The binder covers a patch of Chryseobacterium Immunity protein 35 made up of the N-terminal loop, the charge-rich helix that follows it, an acidic loop from later in the chain and a lysine on a nearby strand. The binder is an antibody Fv. Every structure and every effect on binding described here is a computed prediction, with nothing measured.

Target sequence: MNYTQKEILEKAKIILKDLQAKYYNEKNIKGASFEKEKSIHGNENKKLPCWTVLINEPVFNSSIFLYISDEDAEPIYIRSKHKTSEIIKNSDGTYIRK

Starting Fv: VH: QVQLQESGPGLVKPSETLSLTCTVSGFSIIQYRLHWVRQAPGKGLEWLGVIFLRTLVTYNTPFTSRLTISVDTSKNQFSLKLSSVTAADTAVYYCARNNGGPFEHWGQGTLVTVSS VL: EIVLTQSPDFQSVTPKEKVTITCRASQSVGTSLHWYQQKPDQSPKLLIKHATTLESGIPSRFSGSGSGTDFTLTINSLEAEDAATYYCQQKDETTYTFGQGTKLEIK

Backbone model:
């Protein structure tokens, strides 16, 4: 593991502020778990060390999963009940869904 | 090209605050762990502390009461302030970065002398 | 706190000899131990990462071995330019520690 849980949770706040904007609430972030060889959504032959951040979605009483690479602490994709979205960084450095 | 460069006064009076800046290029300072390491003349390397994501700091235990590391993202710089200095704080000060492994990139170092 | 103890502190060596420097950690660090070379008036230079992996651009006469608590840096045929101080370094979650250094001088 290159990053600690504390570091990943702090990074998640930065990412989620960009993605959720006015709906962002840090109290919805519940924790992060590490997986040494996570298969990447959309490229099942590629595995990497990865953190999964668990976020509550209280409006729909469901969970959101944010996936952050342990190689560089950068987000890969975010998964909600009905949708998986790849995350990219805009030219101004903000995170957006692709 | 990844580059780190230390700057600041080379002479500081006892009891005052030592203040240094590391200017980086070739990467964004929010992407990496950013460190200060020092070396007293004729002595070994001493890790002082690290900052990550602007707010996550860890200081080496002897320095927790005197050391502040901070970031200015608009200038792509991070800084060291060491309060209440004595002659024992005379050293070459290095900035460095890592991403989880070794310190792969170092500044050239700057000598700070604490003297009356 | 994890303490790294290097041996020897100082060694006078002859060119073309094999040189061995050791680093002992007070607790297991797995393979999270790195080696640096520092020449006078220069910043440290990474030699070996993750106990055994040679950094790009470093001569193959340098090698590292070990895991857990006992680590070794080996120079298999010493060159005059290898006269320097060598440091081991580890990371413990969020804290970083250097060994005290091993100075090599040419006889």
């Amino acid at each position: 593991m290159n990053y600690t849980q504390k570091e990943i949770l702090e990074k998640a706040k930065i990412i989620l502020k960009d993605l959720q904007a006015k709906y962002y609430n840090e109290k919805n972030i519940k924790g992060a778990s590490f997986e040494k060889e996570k298969s990447i959504h959309g490229n099942e032959n590629k595995k990497l060390p990865c953190w999964t951040v668990l976020i509550n979605e209280p409006v729909f009483n469901s969970s959101i999963f944010l996936y952050i690479s342990d190689e560089d602490a950068e987000p890969i994709y975010i998964r909600s009940k009905h949708k998986t979205s790849e995350i990219i960084k805009n030219s101004d450095g903000t995170y957006i869904r692709k | 090209q990844v580059q780190l460069q230390e700057s600041g006064p080379g002479l500081v009076k006892p009891s005052e605050t030592l203040s240094l800046t590391c200017t980086v290029s070739g990467f964004s300072i929010i992407q990496y762990r950013l460190h200060w390491v020092r070396q007293a003349p004729g002595k070994g390397l001493e890790w002082l502390g690290v900052i990550f994501l602007r707010t996550l700091v860890t200081y080496n235990t002897p320095f927790t009461s005197r050391l502040t590391i901070s970031v200015d993202t608009s200038k792509n710089q991070f800084s060291l302030k060491l309060s209440s200095v004595t002659a024992a704080d005379t050293a070459v000060y290095y900035c460095a970065r890592n991403n989880g492994g070794p310190f792969e990139h170092w500044g050239q170092g700057t000598l700070v002398t604490v003297s009356s | 706190e994890i303490v790294l103890t290097q041996s020897p502190d100082f060694q006078s060596v002859t060119p073309k000899e094999k040189v061995t420097i050791t680093c002992r950690a007070s607790q297991s660090v797995g393979t999270s131990l790195h080696w640096y070379q520092q020449k006078p008036d220069q910043s440290p230079k990474l030699l070996i990462k993750h106990a055994t992996t040679l950094e790009s651009g470093i001569p193959s006469r340098f090698s590292g071995s070990g895991s857990g608590t006992d680590f070794t840096l080996t120079i298999n045929s010493l060159e005059a330019e290898d006269a320097a101080t060598y440091y081991c370094q580890q990371k413990d979650e969020t804290t970083y520690t250097f060994g005290q250094g091993t100075k090599l001088e040419i006889k």

Numbering runs sequentially along each chain, without an antibody scheme. At the start, heavy-chain Arg33 in CDR-H1 forms a salt bridge with target Glu7, lies against target Tyr3 and hydrogen-bonds to the backbone of target Asn2. In CDR-H2, heavy-chain Phe52 rests on target Tyr3 and Glu7, heavy-chain Leu53 on target Glu10, Lys11 and Ile14, and heavy-chain Leu56 on target Lys6, Glu7 and Glu10. From CDR-H3, heavy-chain Asn99 hydrogen-bonds to target Tyr3 and leans on target Asp72.

The first trial, heavy-chain Thr58→Tyr + light-chain Asp92→Ser, is predicted to impair binding severely. Neither original residue has a steady target contact, yet the variant cannot be placed reliably. The contacts do not explain the loss, and the starting Fv remains the working design.

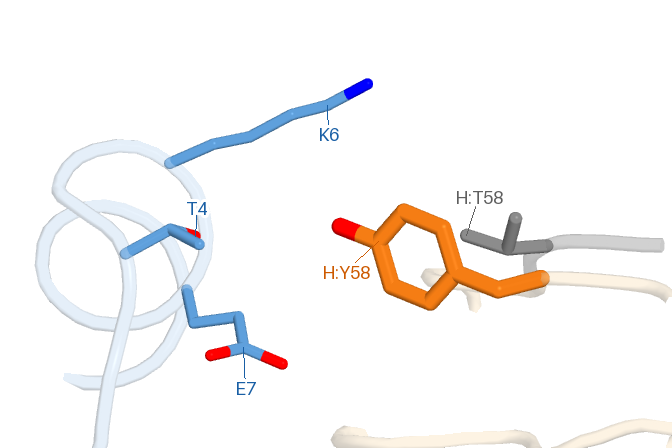
Heavy-chain Thr58→Tyr near target Thr4, Lys6 and Glu7, with the old side chain gray, the new one orange and the target's residues blue. In every panel, a dashed line is a polar contact in that particular model; the discussion ignores those that don't recur across predictions.

With heavy-chain Phe52→Leu + Leu56→Ser, the modelled interaction gets much weaker. Both replacements shrink side chains that cover target Tyr3 and the helix, and no dependable complex emerges. Lost packing is the likely cause, though the two cannot be separated.

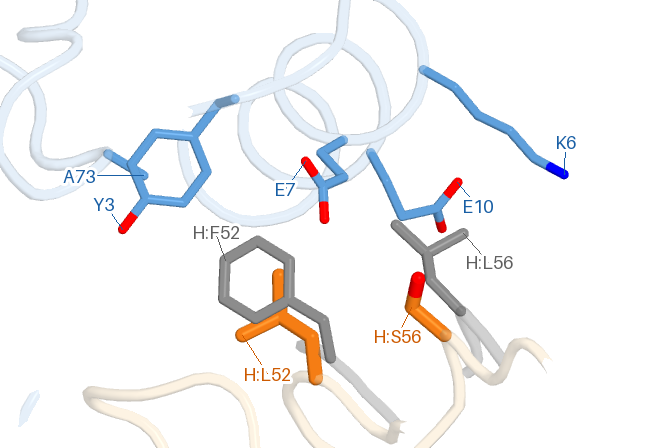
Heavy-chain Phe52→Leu + Leu56→Ser, overlaid on the earlier pose, with target Tyr3, Lys6, Glu7 and Glu10.

Heavy-chain Gln31→Asp + Thr55→Lys is predicted to improve binding. The glutamine only grazes target Lys89, whereas the aspartate forms a salt bridge with it, despite the like charge of target Glu74 nearby. The threonine has no steady partner, while the lysine lies along target Glu10 and pairs with its charge. Either salt bridge could account for the gain, and both replacements enter the working design.

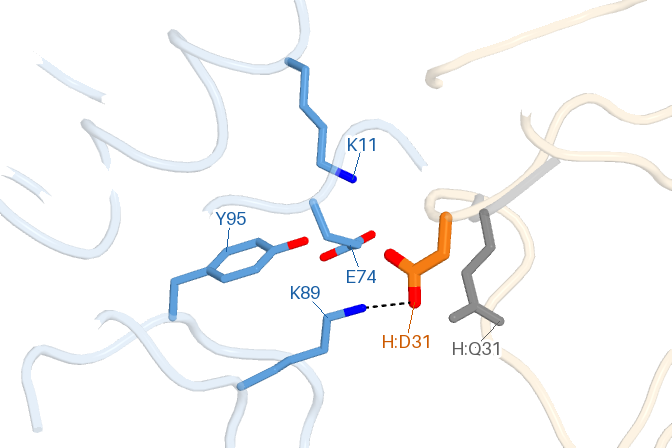
Heavy-chain Gln31→Asp with target Lys11, Glu74, Lys89 and Tyr95.

Light-chain Ser32→Asn, in CDR-L1, leaves predicted binding essentially unchanged. The serine makes no lasting contact and the asparagine merely brushes target Asn2, apparently too little to matter. The serine stays.

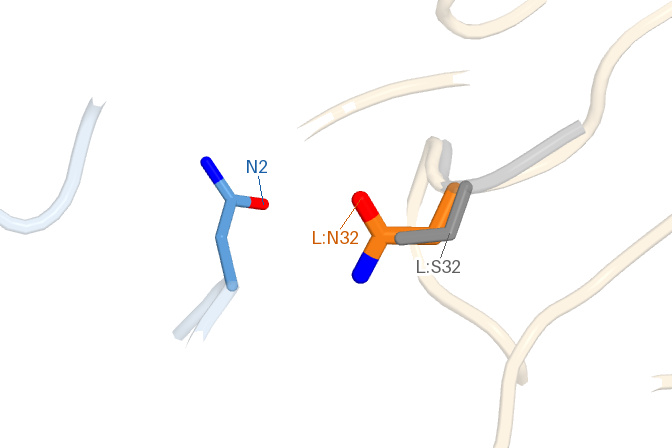
Light-chain Ser32→Asn beside target Asn2.

Next comes heavy-chain Arg33→Phe, and the modelled interaction gets far weaker. The Fv no longer finds a convincing position. A phenyl ring can supply neither the salt bridge to target Glu7 nor the hydrogen bond to target Asn2, which probably explains the loss.

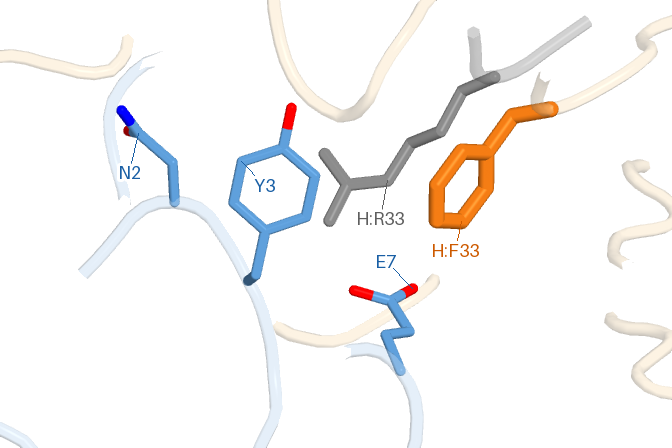
Heavy-chain Arg33→Phe with target Asn2, Tyr3 and Glu7.

Heavy-chain Arg33→Phe + Asn99→Lys is predicted to impair binding. The ring sits against target Tyr3 and Glu7 without arginine's polar bonds, heavy-chain Phe52 loses its contact with that tyrosine, and light-chain Lys91 pairs with the glutamate. The new lysine keeps the asparagine's backbone hydrogen bond to target Tyr3 and contact with target Asp72, and adds a salt bridge to target Glu74, though close to target Lys89. The loss is milder than with phenylalanine alone, suggesting partial compensation by the lysine. Neither replacement is kept.

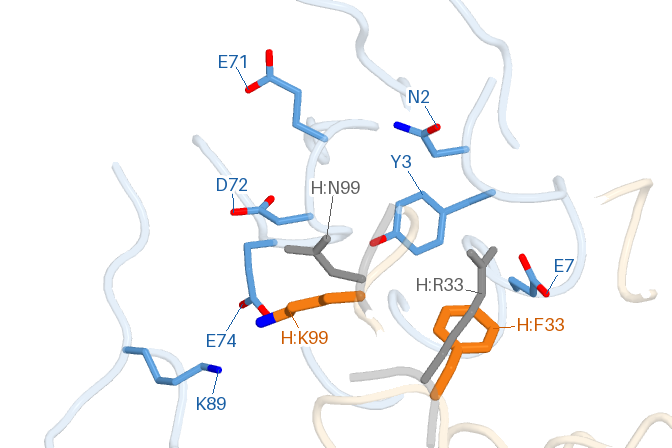
Heavy-chain Arg33→Phe + Asn99→Lys among target Tyr3, Glu7, Asp72, Glu74 and Lys89.

For light-chain Lys91→Ser + Glu93→Tyr, in CDR-L3, the modelled interaction becomes much weaker. The lysine only skims target Met1 and Asn2, and the glutamate target Thr4. The variant has no trustworthy placement, which such faint contacts do not readily explain.

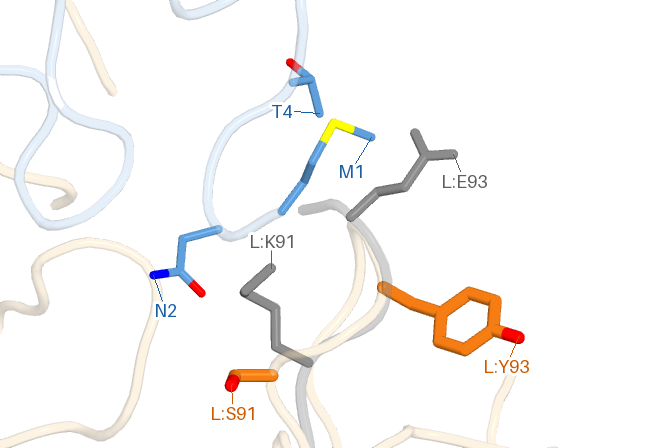
Light-chain Lys91→Ser + Glu93→Tyr, superposed on the earlier pose, with target Met1, Asn2 and Thr4.

Heavy-chain Arg33→Ala + Asn99→Glu is predicted to impair binding greatly. The complex becomes uncertain, so the reasons are inferred: alanine gives up the arginine's polar bonds and most of its bulk, while glutamate would bring negative charge toward target Asp72 and Glu74.

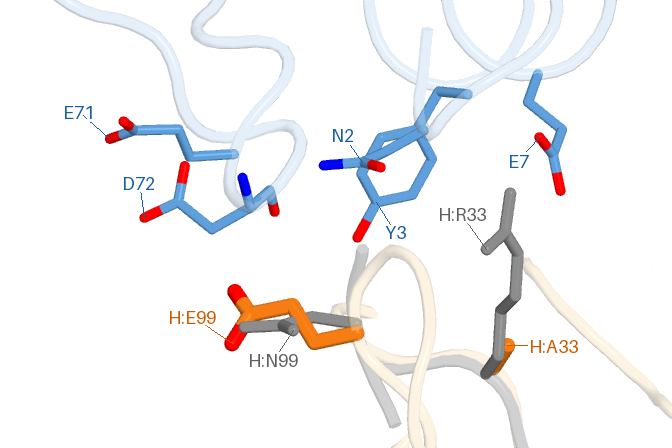
Heavy-chain Arg33→Ala + Asn99→Glu, overlaid on the earlier pose, with target Asn2, Tyr3, Glu7, Glu71 and Asp72.

After heavy-chain Glu104→His, the modelled interaction is about as strong as before. Neither residue at this CDR-H3 position engages the target steadily, and the working design keeps its glutamate.

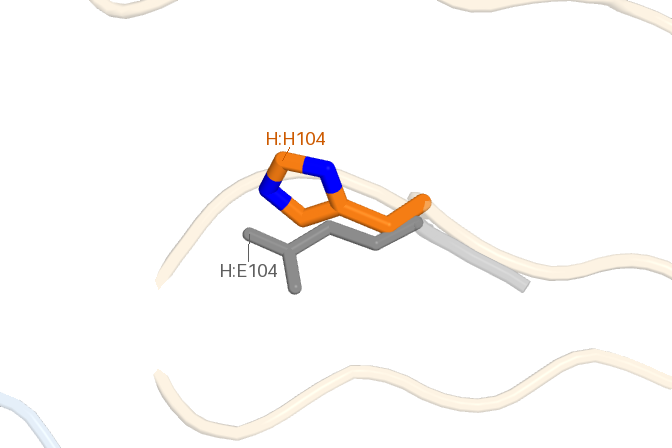
Heavy-chain Glu104→His, with no target residue near enough to draw.

Heavy-chain Asn99→Val + Gly100→Tyr makes the modelled interaction far weaker. The asparagine contacts target Tyr3 and Asp72, and the glycine lightly touches target Asn2, Tyr3 and Glu71. A branched valine and a bulky tyrosine may crowd or reshape this part of CDR-H3, but there is no reliable structure to confirm it.

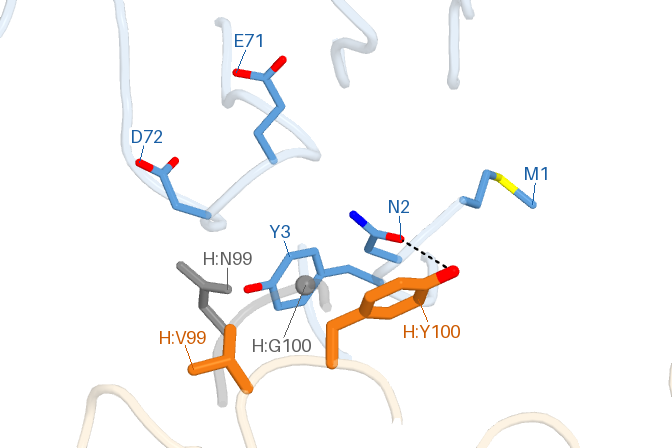
Heavy-chain Asn99→Val + Gly100→Tyr with target Asn2, Tyr3, Glu71 and Asp72.

Heavy-chain Gly101→Ala + light-chain Thr94→Asp is predicted to improve binding. Neither new residue holds a steady target contact, and the threonine's glancing contacts with target Thr4 and Glu7 disappear. However, heavy-chain Gly100 gains a backbone-to-backbone hydrogen bond with target Glu71, while heavy-chain Asn99 eases off target Asp72. A small rearrangement of CDR-H3 may be responsible, though neither replacement can be credited alone. Both are carried forward.

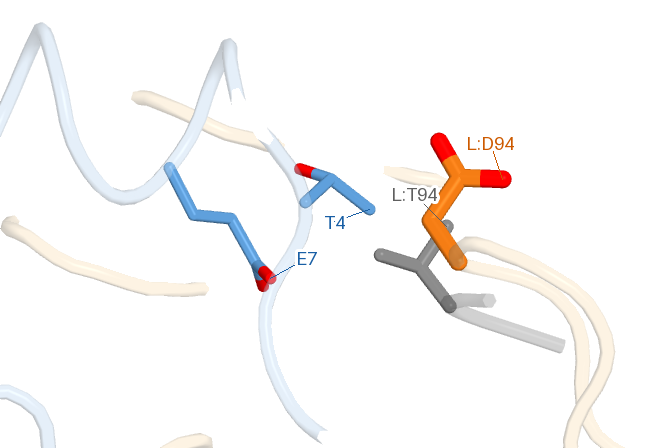
Light-chain Thr94→Asp near target Thr4 and Glu7.

With heavy-chain Asp31→Ile, the modelled interaction gets much weaker. The salt bridge to target Lys89 gives way to marginal contact with target Asp72, Glu74 and Lys89, and a backbone hydrogen bond gained from heavy-chain Asn99 to target Tyr3 does not make up for it. The charge pair seems to outweigh any repulsion from target Glu74, and the aspartate stays.

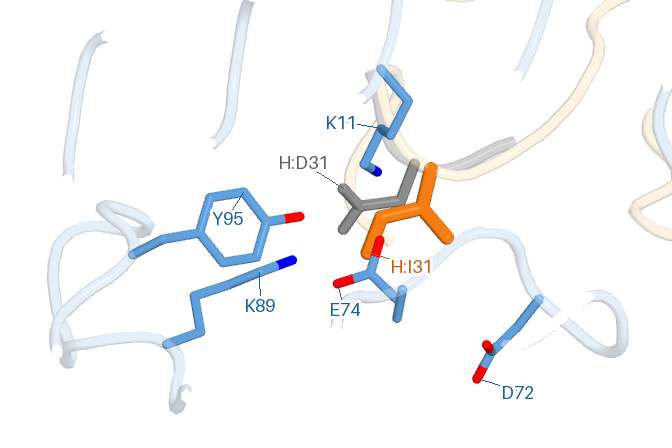
Heavy-chain Asp31→Ile with target Lys11, Asp72, Glu74, Lys89 and Tyr95.

Heavy-chain Asn99→Arg is predicted to improve binding. In the working design the asparagine now only grazes target Tyr3, Glu71 and Asp72. Arginine lies against target Asp72, hydrogen-bonds to its backbone and forms a salt bridge with target Glu74. Its own backbone bonds to target Tyr3, as heavy-chain Gly100 loses such a bond. As with the earlier lysine, a long positive side chain appears to suit the acidic loop, even near target Lys89. The arginine joins the working design.

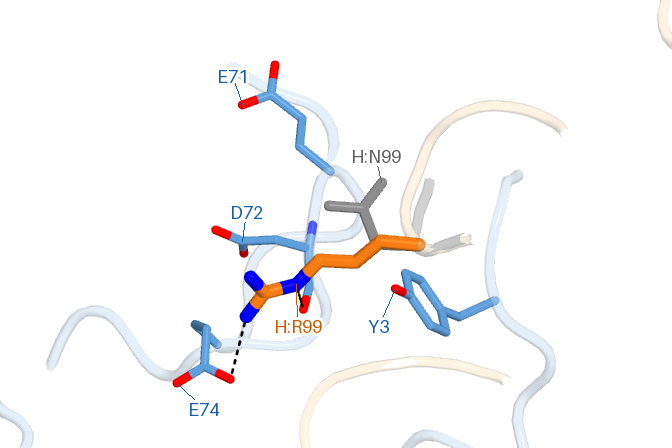
Heavy-chain Asn99→Arg with target Tyr3, Glu71, Asp72 and Glu74.

Under heavy-chain Arg33→Leu + Leu56→Arg, the modelled interaction becomes far weaker. No well-defined complex results. Leucine cannot make the polar bonds to target Asn2 and Glu7, and the new arginine may disturb packing on the helix beside target Lys6, though its share is unknown.

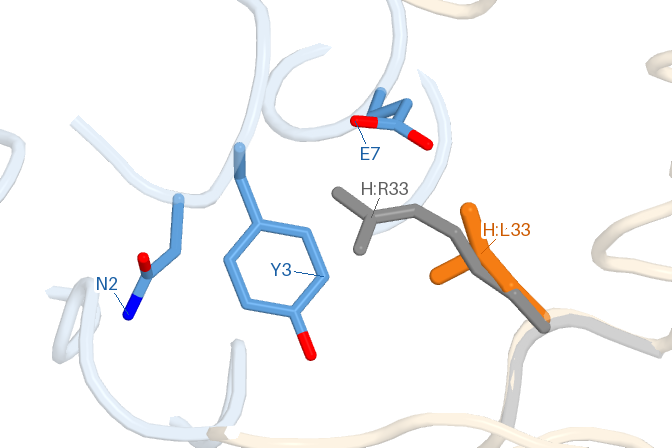
Heavy-chain Arg33→Leu, superposed on the earlier pose, with target Asn2, Tyr3 and Glu7.

Heavy-chain Arg33→Phe + light-chain Tyr96→Trp is predicted to impair binding sharply. Phenylalanine again covers target Tyr3 and Glu7 without the polar bonds, and neither light-chain aromatic makes steady contact. Light-chain Lys91 pairs with target Glu7, apparently an inadequate substitute, and heavy-chain Lys55 comes near the like charge of target Lys13. The working design is unchanged.

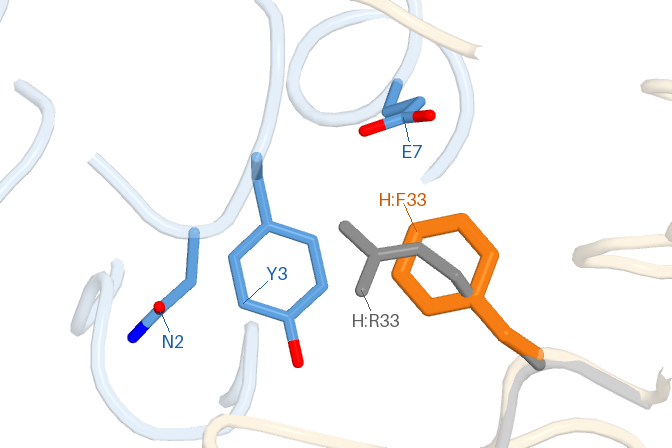
Heavy-chain Arg33→Phe beside target Asn2, Tyr3 and Glu7.

The best design overall carries heavy-chain Gln31→Asp + Thr55→Lys + Asn99→Arg + Gly101→Ala and light-chain Thr94→Asp. Its interface is confidently modelled, and its predicted binding is far better than that of the starting Fv.

Final Fv: VH: QVQLQESGPGLVKPSETLSLTCTVSGFSIIDYRLHWVRQAPGKGLEWLGVIFLRKLVTYNTPFTSRLTISVDTSKNQFSLKLSSVTAADTAVYYCARNRGAPFEHWGQGTLVTVSS VL: EIVLTQSPDFQSVTPKEKVTITCRASQSVGTSLHWYQQKPDQSPKLLIKHATTLESGIPSRFSGSGSGTDFTLTINSLEAEDAATYYCQQKDEDTYTFGQGTKLEIK

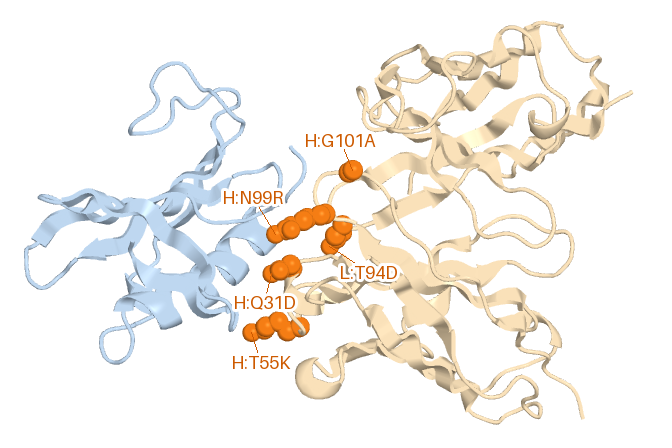
The whole final complex, with the target pale blue, the binder pale orange and the side chains that differ from the start as orange spheres.

Against this target, the predictions favor matched charges around a packed center, supplied mostly by the heavy chain. They favor heavy-chain Arg33 for target Asn2, Tyr3 and Glu7, a negative side chain at heavy-chain 31 for target Lys89, and a long positive one at heavy-chain 99 for target Asp72 and Glu74. Hydrophobic heavy-chain Phe52, Leu53 and Leu56 cover target Tyr3 and the helix, although heavy-chain Leu53 is never varied. Heavy-chain Lys55 adds a salt bridge to target Glu10 and light-chain Lys91 a hydrogen bond to the backbone of target Asn2, but neither is tested alone.

The predictions argue against giving up the charges at heavy-chain 31 or 33 for nonpolar side chains. On the less direct evidence of paired replacements, they also disfavor trimming the CDR-H2 packing residues, placing an acid at heavy-chain 99 and adding bulk at heavy-chain 100.